Substitutions in a minibinder against a bacterial molybdopterin synthase sulfur carrier subunit

The target was a bacterial molybdopterin synthase sulfur carrier subunit: MRIEIKCFATLAHYAPAEGVLDVEEGTRVEEVIALLQIPADEVKIRFINGVHVQPEAVLSSGDRLGLFPAVGGG

The starting design was a 71-residue minibinder: SPEDEELVEELVASLPEEAQAVGRRILTTILEAYAEEVAEDPGMLERKVRMIRIFLADGPDWVEEIYEENQ

Structure prediction before any mutation:
């Protein structure tokens, strides 16, 4: 299945250049984060289609995944 | 907080009217998600404002795309 992904701010350089990713059906958000080699502790907020989700949330074909960074340690 | 609400409304006002409800939900969620860190670290308010500015730089177009596709 194909999903769209947007990585914000300091996460932007992890995102695929075309903003799309092909993954297996039933893939979870935390698995996409790992696939993109984003350290899990760098991600604070995850959205699917504008809805805040937990890392265990399951993606569907055509979903828009948004990732926002942690701002701790300032 | 009243300051957070003013910031949300200011950022939402830059969106097309059709996207404002979704944009407000997303921005409010972001502010709420960082509120716990602000409570643990009082200096986090400045970081919260910085995150909103970063989101605004990249986020408004993405919000509009989500709204249009989910109508």
């Amino acid at each position: 299945m194909r999903i769209e992904i947007k990585c914000f701010a300091t996460l932007a350089h992890y995102a695929p250049a075309e903003g799309v990713l092909d993954v297996e059906e039933g893939t979870r958000v935390e698995e996409v984060i790992a696939l993109l080699q984003i350290p899990a502790d760098e991600v604070k907020i995850r959205f699917i289609n504008g809805v805040h989700v937990q890392p265990e949330a399951v993606l569907s074909s055509g979903d828009r995944l948004g990732l926002f960074p942690a701002v701790g340690g300032g | 907080s009243p300051e957070d609400e003013e910031l949300v409304e200011e950022l939402v006002a830059s969106l097309p009217e059709e996207a404002q409800a979704v944009g407000r939900r997303i921005l409010t969620t972001i502010l709420e998600a960082y509120a716990e860190e602000v409570a643990e670290d009082p200096g986090m308010l400045e970081r919260k404002v910085r995150m909103i500015r970063i989101f605004l730089a990249d986020g408004p177009d993405w919000v509009e795309e989500i709204y249009e596709e989910n109508q």

All structures and binding effects here were computed, and none was tested by experiment.

For the first variant, Ile54Gln with Glu69Asp, the predicted outcome was a gain of affinity. Both sites lay in binder helix 3. Gln54 rested on target Ala9, as isoleucine had. The shorter Asp69 kept the salt bridge to target Arg64 and now packed against it too. Binder Glu37 traded its salt bridge with target Lys44 for contacts with target Ala70 and Val71. Neither substitution could be credited alone, and the pair became the reference, the design to build on and compare against.

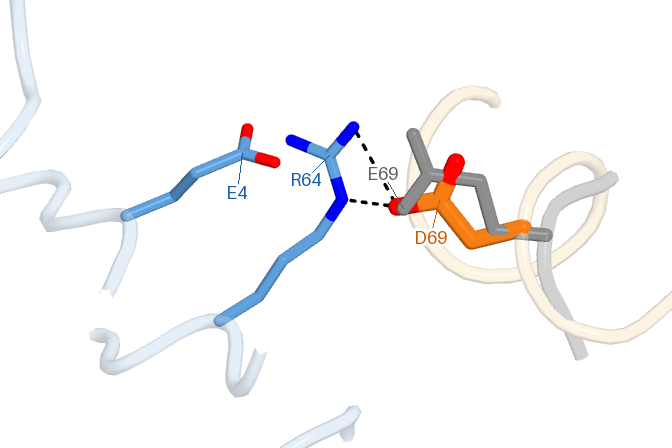
Glu69Asp beside target Glu4 and Arg64, with the old side chain gray, the new one orange and target residues blue. In every panel, a dashed line is a polar contact in that particular model; some don't hold up in repeat predictions, and the text doesn't count them.

After Ala35Arg and Gln54Ile, the binder was expected to lose affinity relative to the reference. Position 35, in helix 2, had no steady target contact either way, and the restored Ile54 still met target Ala9. Binder Glu37 regained its salt bridge, but binder Met44 lost target Gly72 and binder Phe55 lost target Phe8. This hinted that glutamine suited position 54, though the arginine could have been responsible. The reference stood.

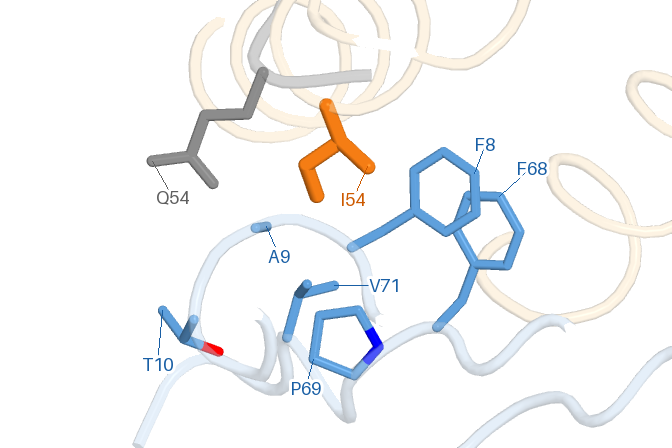
Gln54Ile near target Phe8, Ala9 and Pro69.

Phe55Lys was predicted to make binding much weaker. The helix 3 phenylalanine had packed against target Phe8 and Phe68, and with lysine the complex could not be modeled confidently. A charged, flexible chain was probably a poor partner for those aromatic rings, and it was not kept.

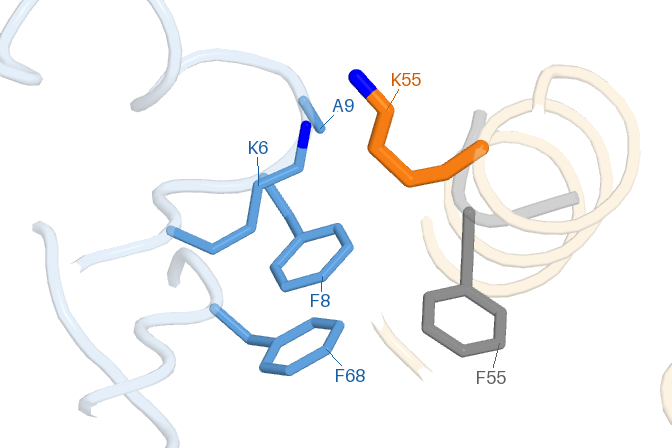
Phe55Lys, overlaid on the reference pose, near target Phe8 and Phe68.

The model indicated that Glu65Met weakened the interface. Glu65, in helix 3, had lain against target Arg64 and formed a salt bridge with it. Methionine offered length without charge, a likely reason that no reliable binding arrangement emerged. Glutamate stayed.

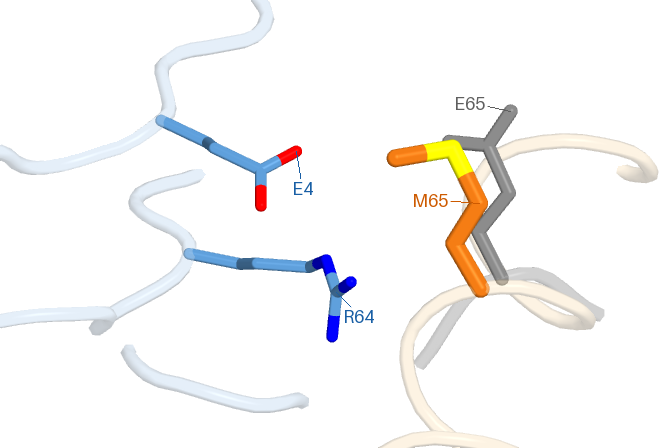
Glu65Met near target Glu4 and Arg64.

As for Met51Phe with Phe55Gln, the binder ended up with far worse predicted binding. In helix 3, Met51 had touched target Ala9 and Pro69, next to Phe55 on its aromatic partners. The variant's placement was uncertain, and it was dropped. Putting a polar residue at 55 again seemed a plausible cause, although a bulky ring at 51 may have contributed.

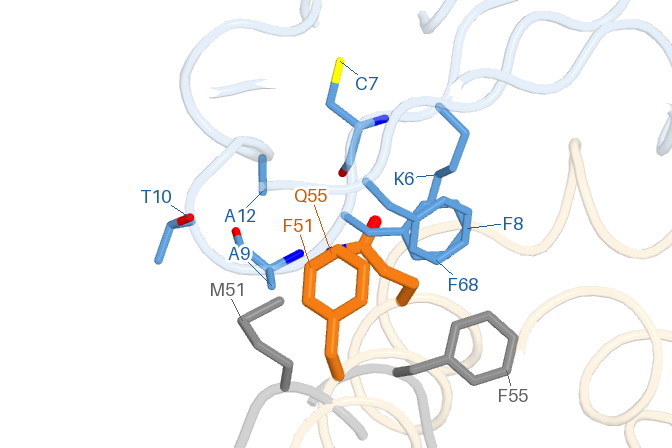
Met51Phe and Phe55Gln, overlaid on the reference pose, near target Phe8, Ala9 and Phe68.

For Tyr34Asp with Met44Gly, the prediction was a large loss of affinity. Tyr34, in helix 2, had packed on target Ile45 and Val71 and hydrogen-bonded to the backbone of target Pro69. Binder Met44, in helix 3, had touched target Val71 and Gly72. Aspartate lacks tyrosine's reach and nonpolar surface, and glycine tends to destabilize helices, so either might explain why no dependable pose was found. Both were discarded.

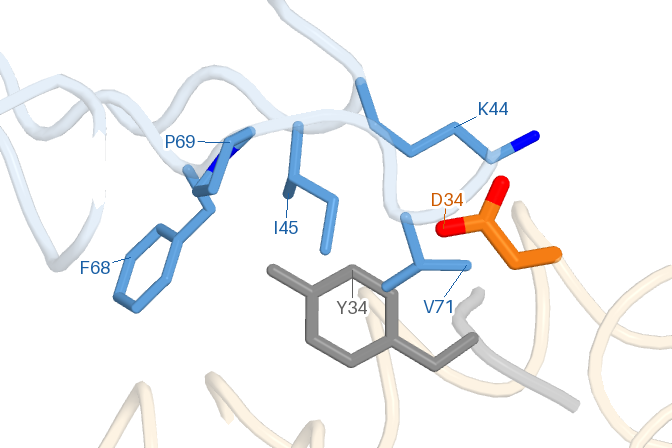
Tyr34Asp, overlaid on the reference pose, near target Ile45, Pro69 and Val71.

After Met44Ala alone, the binder showed a large computed gain over the reference. Alanine kept the contact with target Val71 and gave up Gly72. Binder Glu37 then hydrogen-bonded to the Gly72 backbone, while Asp41, in a binder loop, packed on Gly72 and bonded to the backbone of target Gly73. Binder Asp58 lost touch with target Lys6. The smaller side chain apparently let the target's glycine-rich tail settle closer without sacrificing the helix. This became the reference.

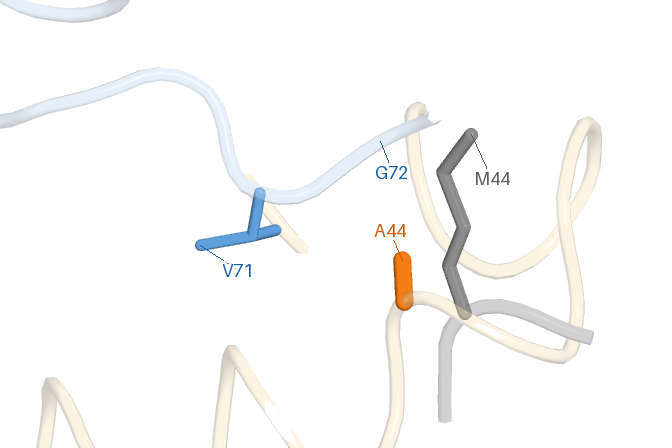
Met44Ala beside target Val71 and Gly72.

On the next prediction, Thr29Ile made binding much weaker. Either residue at this helix 2 position packed on target Phe47 and His52. Elsewhere, binder Glu36 lost a salt bridge to target Lys44 and Asp69 stopped packing on target Arg64, while binder Asp58 gained a bridge to target Lys6. Extra bulk may have shifted the helices, but the contacts did not clearly explain so large a loss. Threonine stayed.

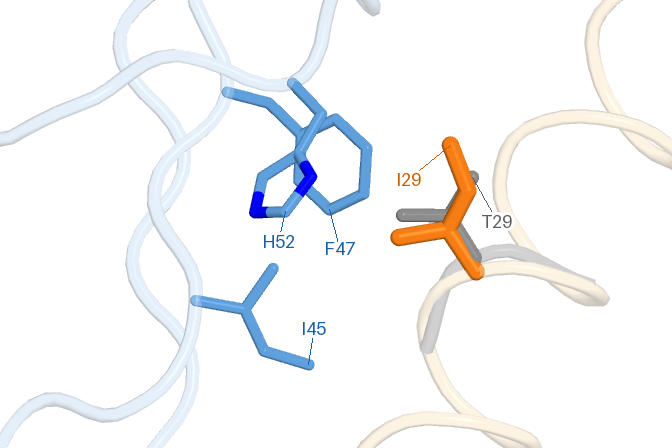
Thr29Ile near target Ile45, Phe47 and His52.

According to the model, Met51Thr with Asn70Gln strengthened the interface. Thr51 held on to target Ala9 and Pro69 but lost methionine's contact with target Phe68. At the end of helix 3, Asn70 had only grazed target Asn49, whereas the longer glutamine hydrogen-bonded to its backbone. That bond was a plausible source of the gain, though the substitutions were not separated. Both entered the reference.

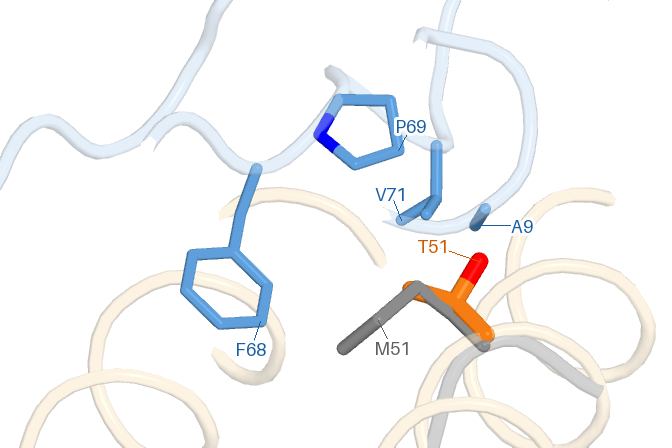
Met51Thr near target Ala9, Phe68 and Pro69.

With Ile30Leu and Lys48Met, the binder came out far worse in predicted binding. Leu30, in helix 2, met the same target residues as isoleucine: Ile45, Phe47 and Phe68. Position 48, in helix 3, only brushed target Val71 either way. Some contacts formed elsewhere, but binder Trp62 lost target Phe47 and Asp41 lost target Gly72. Leucine's different branching may have disturbed the fit, although the cause remained unclear. Neither was kept.

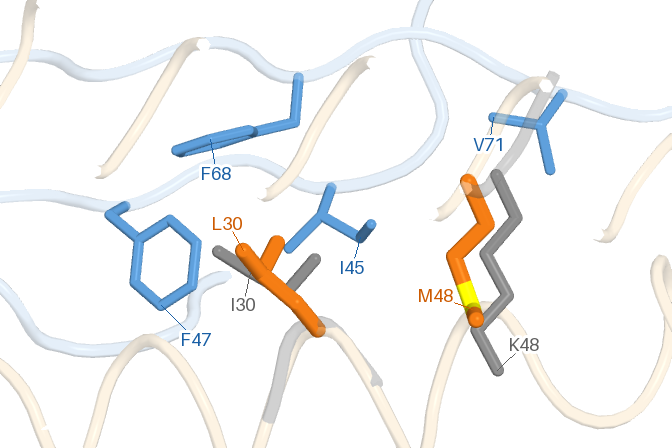
Ile30Leu and Lys48Met near target Ile45, Phe47, Phe68 and Val71.

For Thr51Met with Phe55Leu, the computed outcome was a large drop in affinity. Met51 added a contact with target Val71 and Leu55 still reached target Phe8 and Phe68, but binder Asp41 came away from target Gly72. Since methionine had served in earlier references, suspicion fell mainly on the missing ring at 55, without proof. The reference was unchanged.

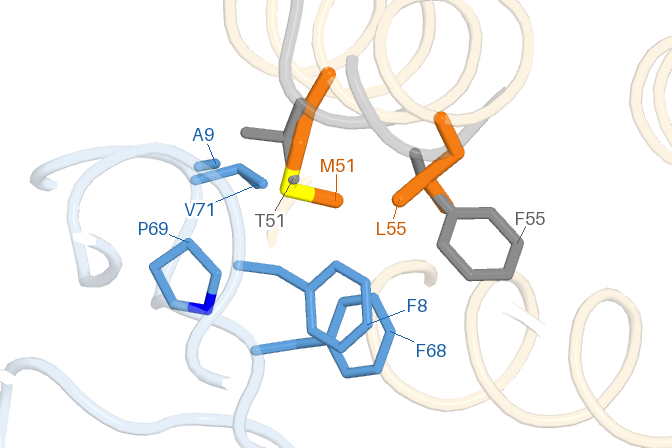
Thr51Met and Phe55Leu near target Phe8, Ala9, Phe68 and Val71.

After Glu65Leu, expected affinity fell far below that of the reference, and the binder could not be placed with confidence. Leucine removed an unfavorable approach to the like-charged target Glu4, but also the salt bridge to target Arg64. As with methionine, losing that bridge seemed to matter most, and Glu65 was retained.

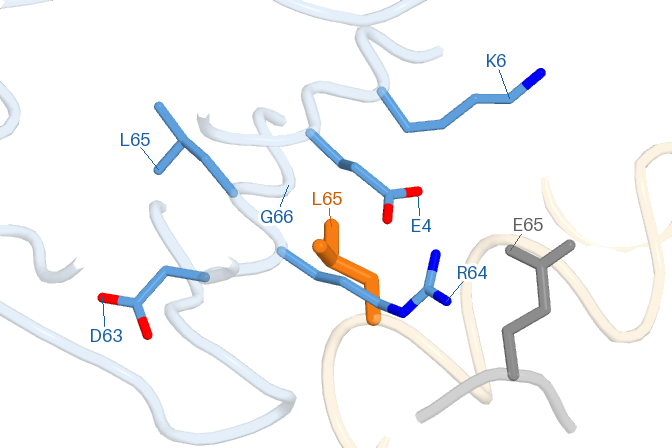
Glu65Leu, overlaid on the reference pose, near target Glu4, Lys6 and Arg64.

Ile30Lys with Gln70Asn was predicted to make binding much weaker, and yielded no trustworthy pose. Lysine brought a charge to the position facing target Ile45, Phe47 and Phe68, while asparagine undid the extension that had reached the target Asn49 backbone. Earlier references had carried Asn70, so the lysine was the likelier problem. The pair was dropped.

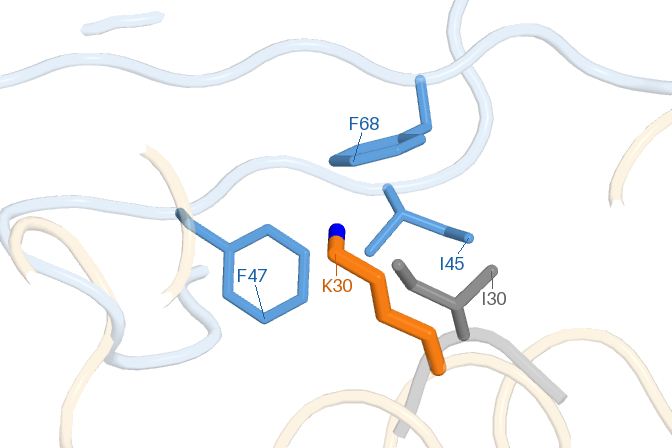
Ile30Lys, overlaid on the reference pose, near target Ile45, Phe47 and Phe68.

The model suggested that Glu37Thr with Glu65Asp greatly weakened the interface. Glu37, in helix 2, had packed on target Lys44, Ala70 and Val71 and bonded to the backbone of Val71 and Gly72. Threonine made no lasting contact, and binder Asp41 and Ala44 also lost packing against the tail. Asp65 preserved the Arg64 salt bridge, which pointed to lost reach at 37 as the probable cause. Neither was carried forward.

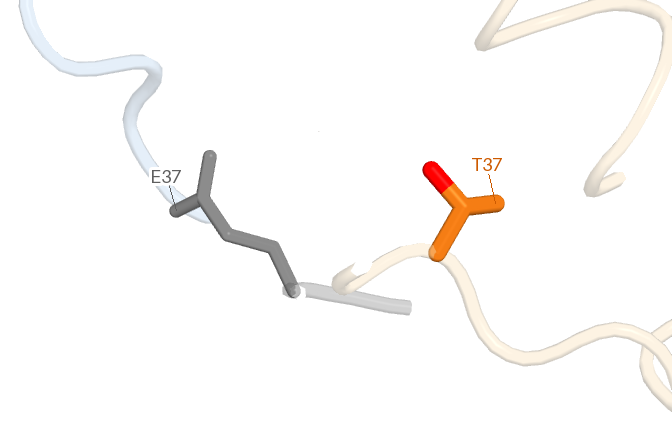
Glu37Thr, with the reference binder overlaid on the variant's pose and no target residue near enough to draw.

As for Arg47Met with Gly59Asp, modeled binding ended up far worse. Both lay in binder helix 3. Met47 still packed on target Val71, but could not replace arginine's hydrogen bond to its backbone. Gly59 had scarcely met target Phe8, whereas Asp59 lay against target Lys6. Binder Asp41, Gln54 and Trp62 also lost contacts. The missing bond or crowding at 59 could have been responsible, and the reference stood.

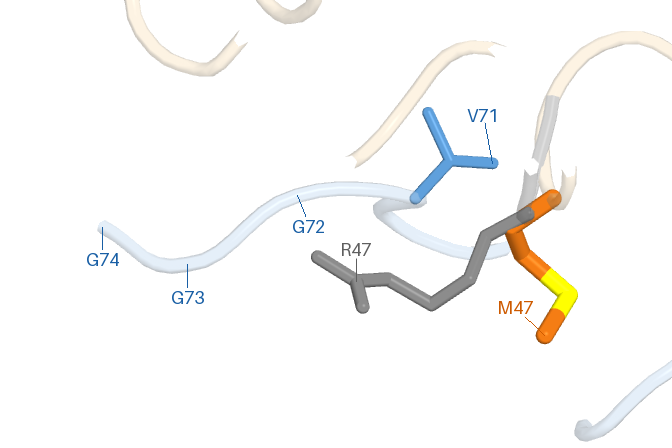
Arg47Met beside target Val71, Gly72, Gly73 and Gly74.

For Asp41Glu with Arg47Tyr, the predicted result was a large loss of affinity. Binder Asp41 and Arg47 had packed against the tail and bonded to the backbone of target Gly73 and Val71, respectively. Glu41 merely skimmed Gly73, and Tyr47 hardly reached Gly72. These bonds evidently depended on side-chain geometry, though the two effects could not be separated. Both were discarded.

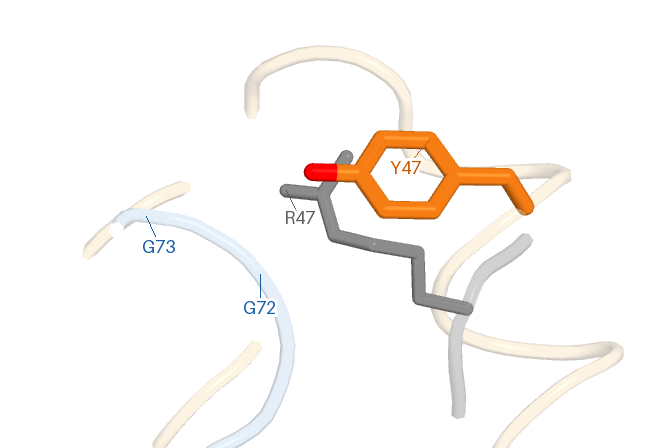
Arg47Tyr near target Gly72 and Gly73, with the reference binder overlaid on the variant's pose.

The best design carried Met44Ala, Met51Thr, Ile54Gln, Glu69Asp and Asn70Gln. It had a confidently modeled interface and was predicted to bind far better than the starting design.

Its sequence was: SPEDEELVEELVASLPEEAQAVGRRILTTILEAYAEEVAEDPGALERKVRTIRQFLADGPDWVEEIYEDQQ

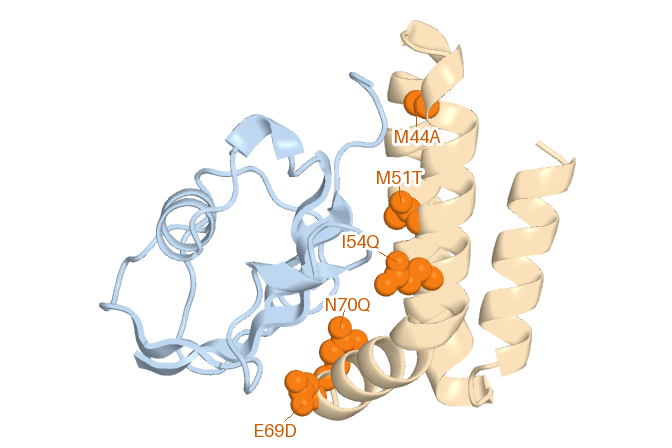
The final complex, with the target pale blue, the binder pale orange and side chains differing from the start as orange spheres.

Overall, the predictions favored a nonpolar center, with binder Ile30, Tyr34, Phe55 and Trp62 covering target Phe8, Ile45, Phe47 and Phe68. Variants that put charged or polar residues at 30, 34 or 55 fared badly, as did those with leucine at 30 or 55 or isoleucine in place of Thr29. Trp62 was never varied. At one edge, the predictions favored acidic residues at binder 65 and 69 facing target Arg64, with a nonpolar 65 best avoided. Gln54, Thr51 and Gln70 belonged to improved designs, but only as members of pairs.

The target's tail, from Val71 to Gly73, appeared to want room and hydrogen-bond partners for its backbone. The predictions favored a small, helix-friendly alanine at binder 44, the one substitution shown to help on its own, with Glu37, Asp41 and Arg47 supplying the bonds. Bulk at 44 and changes to the reach or chemistry of those polar side chains were best avoided.